Designing a minibinder against a DUF488 domain-containing protein

The target is a DUF488 domain-containing protein: MGIRIVRLGSERSPDEGPRIGTVRRPPRGVPRTEFARQNWYDLWYPNLAPSVETMKLGQQAGDAAKWQIFAKRFLAEMRQPDAARTIALLATLSHHANFSLGCYCQDESRCHRSILRTLLKDCQASILS

The starting binder has 69 residues: MDDEDEDAALTPEQLARLVLQIIQQYRRENGSDSEESRETLKKIDEAYQETMASFEKDERAERGRRRRR

Folding the sequences together gives this model.
Amino acid sequence: MGIRIVRLGSERSPDEGPRIGTVRRPPRGVPRTEFARQNWYDLWYPNLAPSVETMKLGQQAGDAAKWQIFAKRFLAEMRQPDAARTIALLATLSHHANFSLGCYCQDESRCHRSILRTLLKDCQASILS
Amino acid sequence: MDDEDEDAALTPEQLARLVLQIIQQYRRENGSDSEESRETLKKIDEAYQETMASFEKDERAERGRRRRR
């Protein structure tokens, strides 16, 4: 039982469970009825995505120093009650079910999903990949 | 962004949908009638309810600030 951290649009693992899109915008040019079939997501959950302002910092993050500024801002956002409670709940649920979290970025190390992975681990989540 | 559903789900509603899907998947894979399954489903529900209670506390506090003028 556990959480997979995935790139939205990637192939599903056989036992992946529901795929949660931690993004603020839907995939461009895709009808809503196709989101699950095309492996984008089954559930939309923008409160685990960076704010619009923080996303702008991430889009401009070309080096490690700028990435650290983005990560600090996103961490502050994830400490707000809504996000923090969701992360704690997902960590608890990871011991009883399979599900995945994802975002669009190709490289996890430059994506907020890498930070979500760390926050979930800090809450003792079961993380499979 | 021209779809009203992207703004329809507040955090409580999205959490409820997530927990429901997890419960449904658990039941499909494990059943719901064993003592172990019942205990697991109860733990999932308790975690969800505690999360919702915390969310309701914040809503009351914000309402209190907005009503005091």

The site combines hydrophobic target residues, including I20, L43, Y45, L89, L93 and F99, with polar ones such as N47, D82, R85 and H96. The binder meets it with an N-terminal loop and two helices. All structures and binding effects here are inferred by computation, not observed. Each variant is made from the template, the best design so far.

What happens with E to P at position 6, L to A at 15, R to K at 17 and Q to D at 21? Binding is predicted to weaken greatly, and the starting design remains the template. The variant cannot be placed reliably. Alanine may fail to fill the space of binder L15 against target Y45 and T86, but binder E6 and Q21 also had contacts to lose, with target W44 and L43.

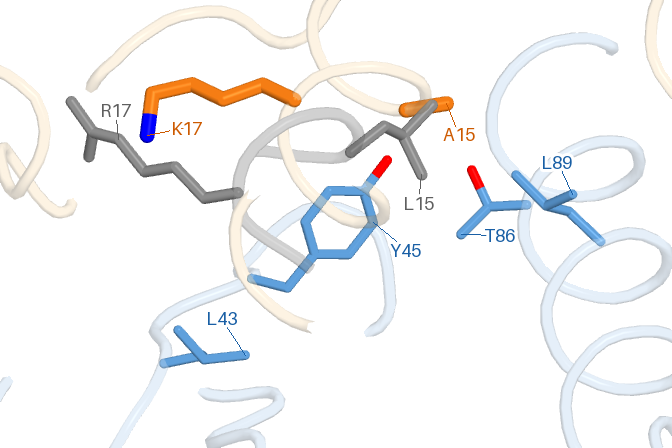
L to A at 15 and R to K at 17, with old side chains gray, new ones orange and target L43, Y45, T86 and L89 blue. Dashes in these pictures mark polar contacts in a single prediction; some don't hold up in repeat predictions, and the text doesn't count them.

How does A to H at position 8 fare? It is predicted to be beneficial and enters the template. This loop alanine had no stable partner, whereas histidine brushes target D82. A longer, polar side chain may suit that acidic neighbour, though so light a contact explains little.

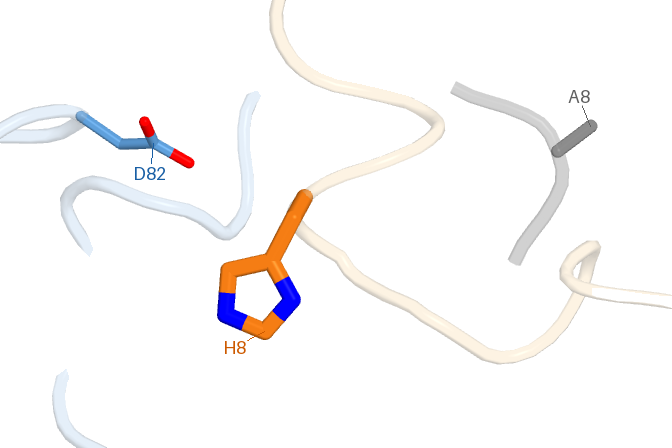
A to H at 8 near target D82, with the old binder overlaid on the new pose.

What about R to P at position 17? It comes out behind in the prediction and is dropped. Both residues only graze target L43, but binder T11 loses its hydrogen bond to target N47. Proline lacks a backbone NH and probably disturbs the first helix.

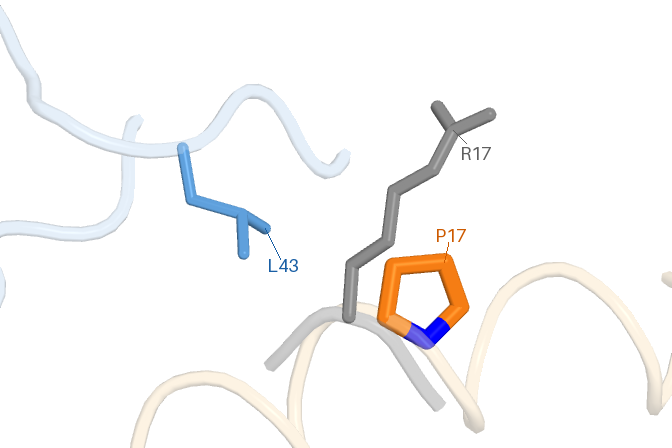
R to P at 17 beside target L43.

What follows from H to R at position 8, L to W at 18 and A to V at 47? The set is predicted to be strongly deleterious and is discarded, with no dependable bound structure. Binder L18 was nestled against target I20, L43 and L90, where tryptophan may be too bulky. The other two positions made only faint contact, but could share the blame.

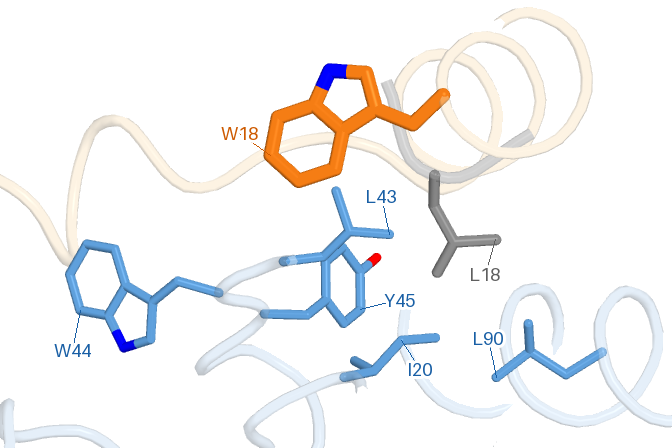
L to W at 18 among target I20, L43, W44, Y45 and L90.

And Y to A at position 26 with E to Q at 29? This variant is predicted to bind more weakly, so the template stands. In the first helix, binder Y26 loses a light touch on target H96, while position 29 no longer holds a negative charge near target D15. Any relief from repulsion seems too small to offset losing the ring.

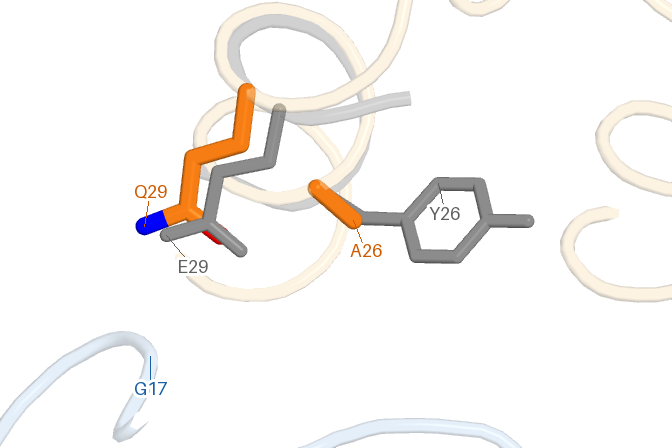
Y to A at 26 and E to Q at 29 with target G17, the old binder overlaid on the new pose.

What do L to Y at position 10, T to N at 11 and Q to M at 14 do? They are predicted to strengthen binding, and all are kept. Binder Q14 lay against target Y45 alone, whereas the flexible, nonpolar methionine spans W44, Y45 and P46. Binder Y10 and N11 skim target N47 and D82, without the hydrogen bonds T11 made there. Broader packing plausibly pays for that loss, though methionine is not tested alone.

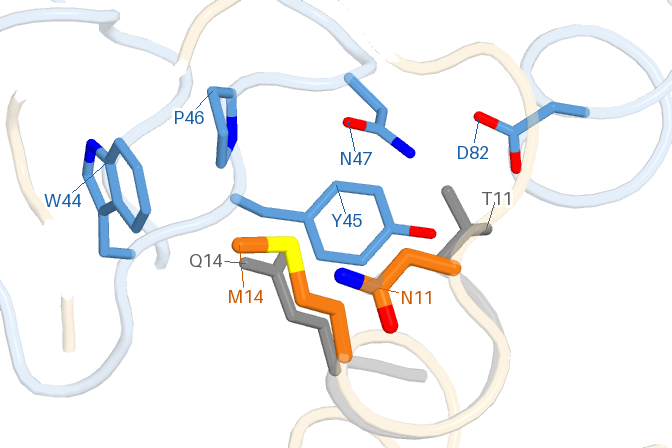
Q to M at 14 and T to N at 11 with target W44, Y45, P46, N47 and D82.

How about A to V at position 9, Y to V at 10, I to L at 22 and K to E at 43? The variant falls far behind in the prediction and is set aside. Binder L22 adds target P18, L93 and A97 to its contact with F99. However, binder L18 loses target Y45 and L90, and E43 scarcely reaches target H96, where lysine had rested. New contacts at one position can accompany losses elsewhere.

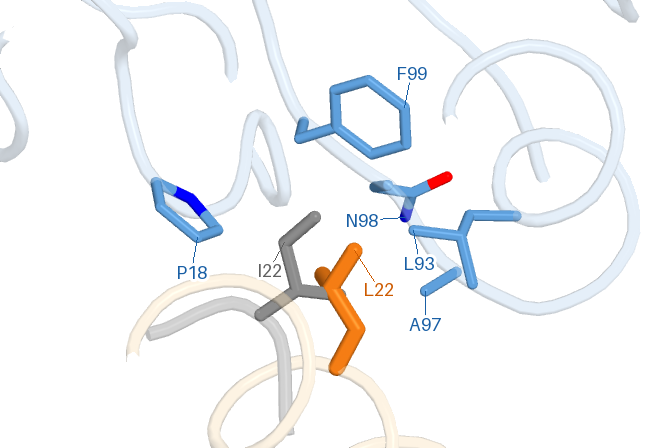
I to L at 22 among target P18, L93, A97, N98 and F99.

What if I to L at position 22 comes with Q to P at 25, K to L at 43 and A to I at 47? Predicted binding is much weaker, and none is retained. No trustworthy complex emerges. Binder Q25 had leaned on target G17 and P18, and a proline in that helix is one suspect among the four mutations.

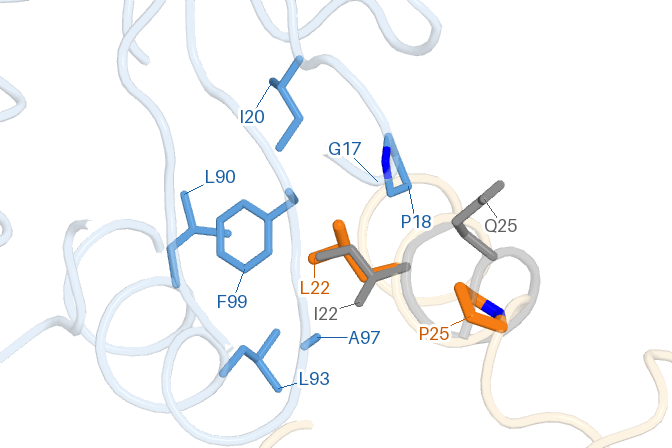
I to L at 22 and Q to P at 25 near target G17, P18, L93 and F99.

What does A to M at position 47 do alone? It is predicted to be highly deleterious, so alanine stays. From the second helix, alanine lightly touched target L89, T92 and L93. Methionine presses on T92, while binder L18 loses target Y45, suggesting that bulk here shifts how the helices sit.

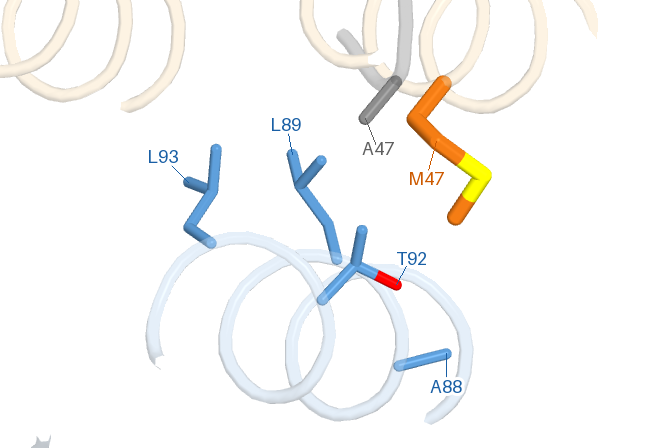
A to M at 47 facing target A88, L89, T92 and L93.

Where do M to Q at position 1, R to L at 17, T to Q at 40 and F to D at 55 lead? They come out far behind in the prediction and are dropped. Binder Q40 hydrogen-bonds to target H96, and binder D55 forms a salt bridge with target R85. Yet the phenylalanine's packing on target P81 and D82 disappears, as does that of binder L18 on target L90. Exposed polar pairs may be poor compensation.

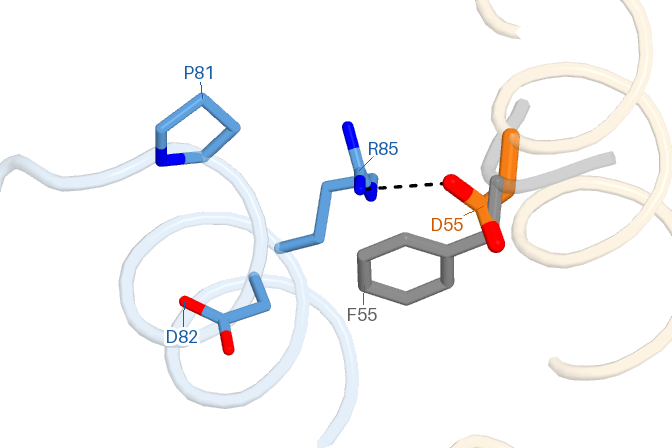
F to D at 55 beside target P81, D82 and R85.

What comes of E to Q at position 29 with I to M at 44? The pair is predicted to be neutral and is not adopted. Methionine covers target L93 and H96 as isoleucine did, and removing the charge near target D15 brings no evident net gain.

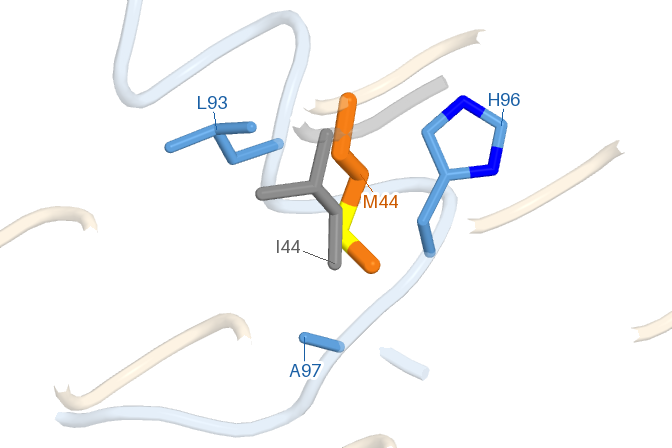
I to M at 44 with target L93, H96 and A97.

What about Q to V at both positions 21 and 25? This variant is predicted to bind more tightly and becomes the template. Binder V21 adds target L43 to its contact with P18, and binder V25 keeps target G17 and P18. Compact nonpolar side chains seem to suit this patch. Farther away, binder D7 gains a backbone hydrogen bond to target R24 and packing against R24 and S51, which may also contribute.

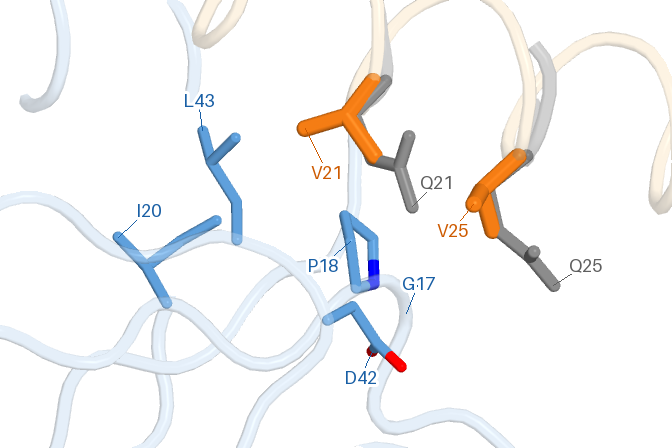
Q to V at 21 and 25 near target G17, P18, I20 and L43.

How does Y to A at position 26 fare by itself? It is predicted to weaken binding sharply, and tyrosine stays. The ring only grazed target M1 and H96, so direct contacts hardly explain the size of the effect. Binder D7 loses a salt bridge with target R24, hinting that the tyrosine supports the binder's shape or placement.

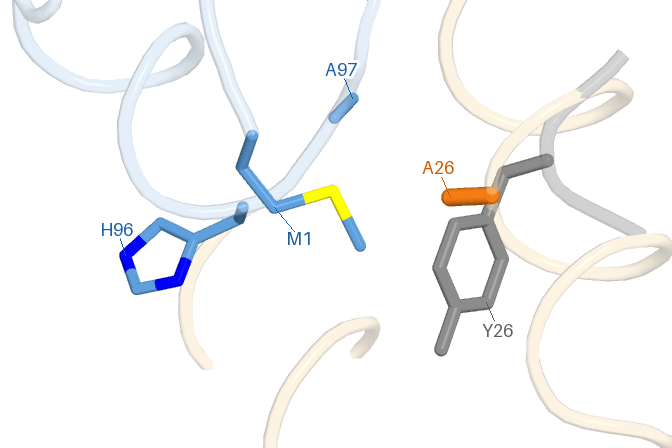
Y to A at 26 with target M1, H96 and A97.

What results from L to A at position 15, V to L at 21, K to L at 43 and A to V at 47? The prediction puts them far behind, leaving the template unchanged. Without a reliable complex, the cause is uncertain. Trimming binder L15 away from target T86 and enlarging binder A47 both recur from earlier unfavorable sets.

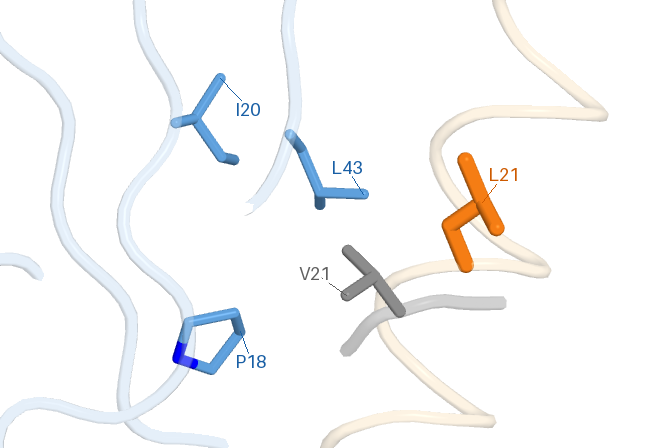
V to L at 21 beside target P18, I20 and L43.

And T to D at position 51? This mutation is predicted to be severely deleterious and is rejected. Binder T51 rested on target L89, and the variant finds no convincing placement. Aspartate would probably have to shed water against that leucine, which is costly for a charged group.

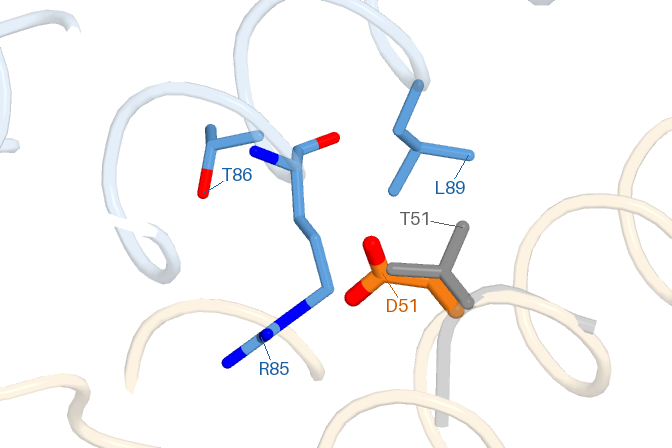
T to D at 51 near target R85, T86 and L89.

What happens with L to F at position 15 and K to Y at 43? The variant is predicted to bind far more weakly and is not kept. Binder F15 reaches target L89 as well as T86, while position 43 moves from target H96 to T92. Binder H8, M14 and V25 each lose a contact, as though the larger rings displace the binder.

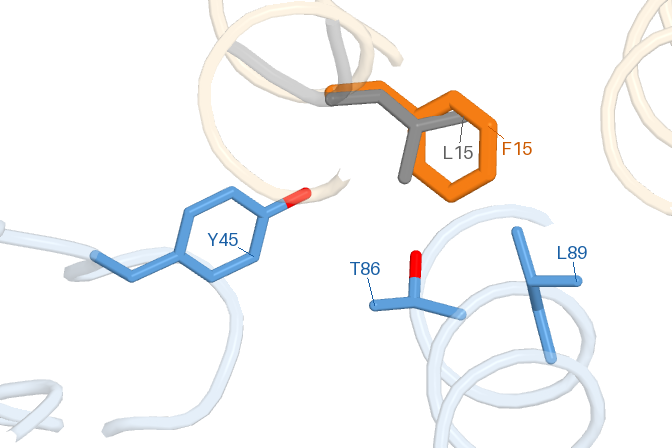
L to F at 15 among target Y45, T86 and L89.

What does D to R at position 7 do? It is predicted to be neutral, and aspartate remains. The salt bridge to target R24 and the hydrogen bonds to R24 and V52 vanish, along with several contacts of binder H8. This stretch of loop may contribute less than its contacts suggest.

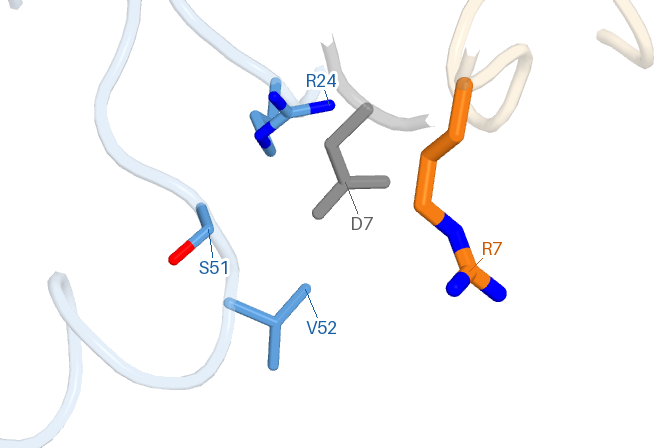
D to R at 7 near target R24, S51 and V52.

How about E to R at position 6, A to R at 16, V to A at 25 and S to L at 54? Together they come out ahead in the prediction and form the new template. Neither arginine has a steady target partner, and binder A25 retains target P18 while losing G17. Binder L54 lies against target R85 without serine's hydrogen bond. Leucine may suit the nonpolar stem of R85, but the contacts do not single out a cause.

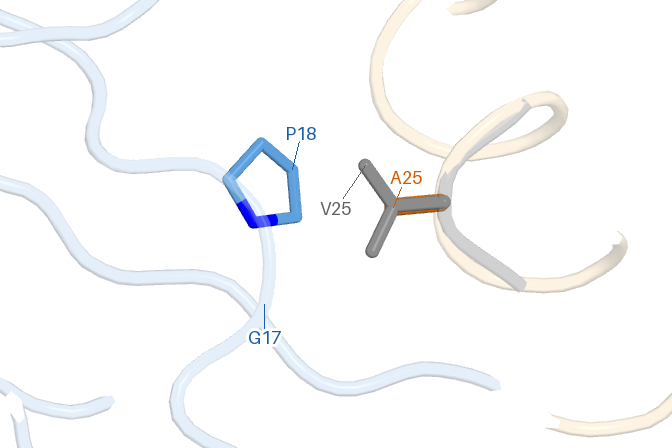
V to A at 25 beside target G17 and P18.

What of E to D at position 4, A to V at 9, L to A at 54 and F to L at 55? The prediction is about level, so the template holds. Binder position 4 stays unengaged, and position 9 keeps its backbone hydrogen bond to target N47. Binder A54 and L55 both still meet target R85, suggesting that smaller nonpolar residues can serve here.

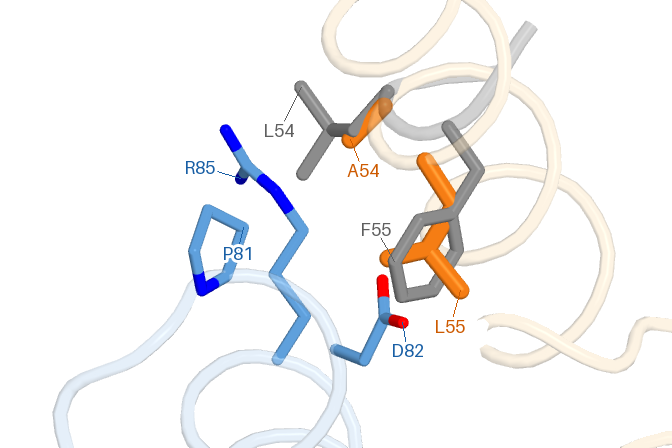
F to L at 55 and L to A at 54 with target P81, D82 and R85.

The best design, far ahead of the start in the prediction, carries the new residues R6, H8, Y10, N11, M14, R16, V21, A25 and L54: MDDEDRDHAYNPEMLRRLVLVIIQAYRRENGSDSEESRETLKKIDEAYQETMALFEKDERAERGRRRRR

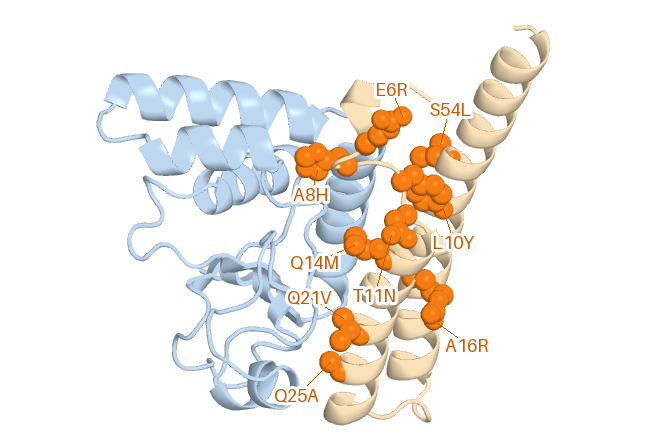
The final complex, with the target pale blue, the binder pale orange and side chains that differ from the start as orange spheres.

What, then, does this target want from a binder? The predictions favor a nonpolar face on the first helix: M14 on target Y45 and P46, L15 on target T86, L18 among target I20, L43, Y45 and L90, and I22 on target F99. Compact residues at 21 and 25 suit target P18, and binder Y26 is worth keeping despite its sparse contacts.

On the second helix, they favor T40, K43 and I44 around target H96, a small residue at 47, uncharged T51 against target L89, and nonpolar residues at 54 and 55 along target R85, which pairs with binder D58. In the loop, histidine is preferred to alanine at 8, while position 7 tolerates either charge. They argue against proline in the first helix, bulk at 47 and aspartate at 51. Less certainly, because those mutations came in groups, they also discourage resizing binder L15, enlarging L18 or putting aspartate at 55.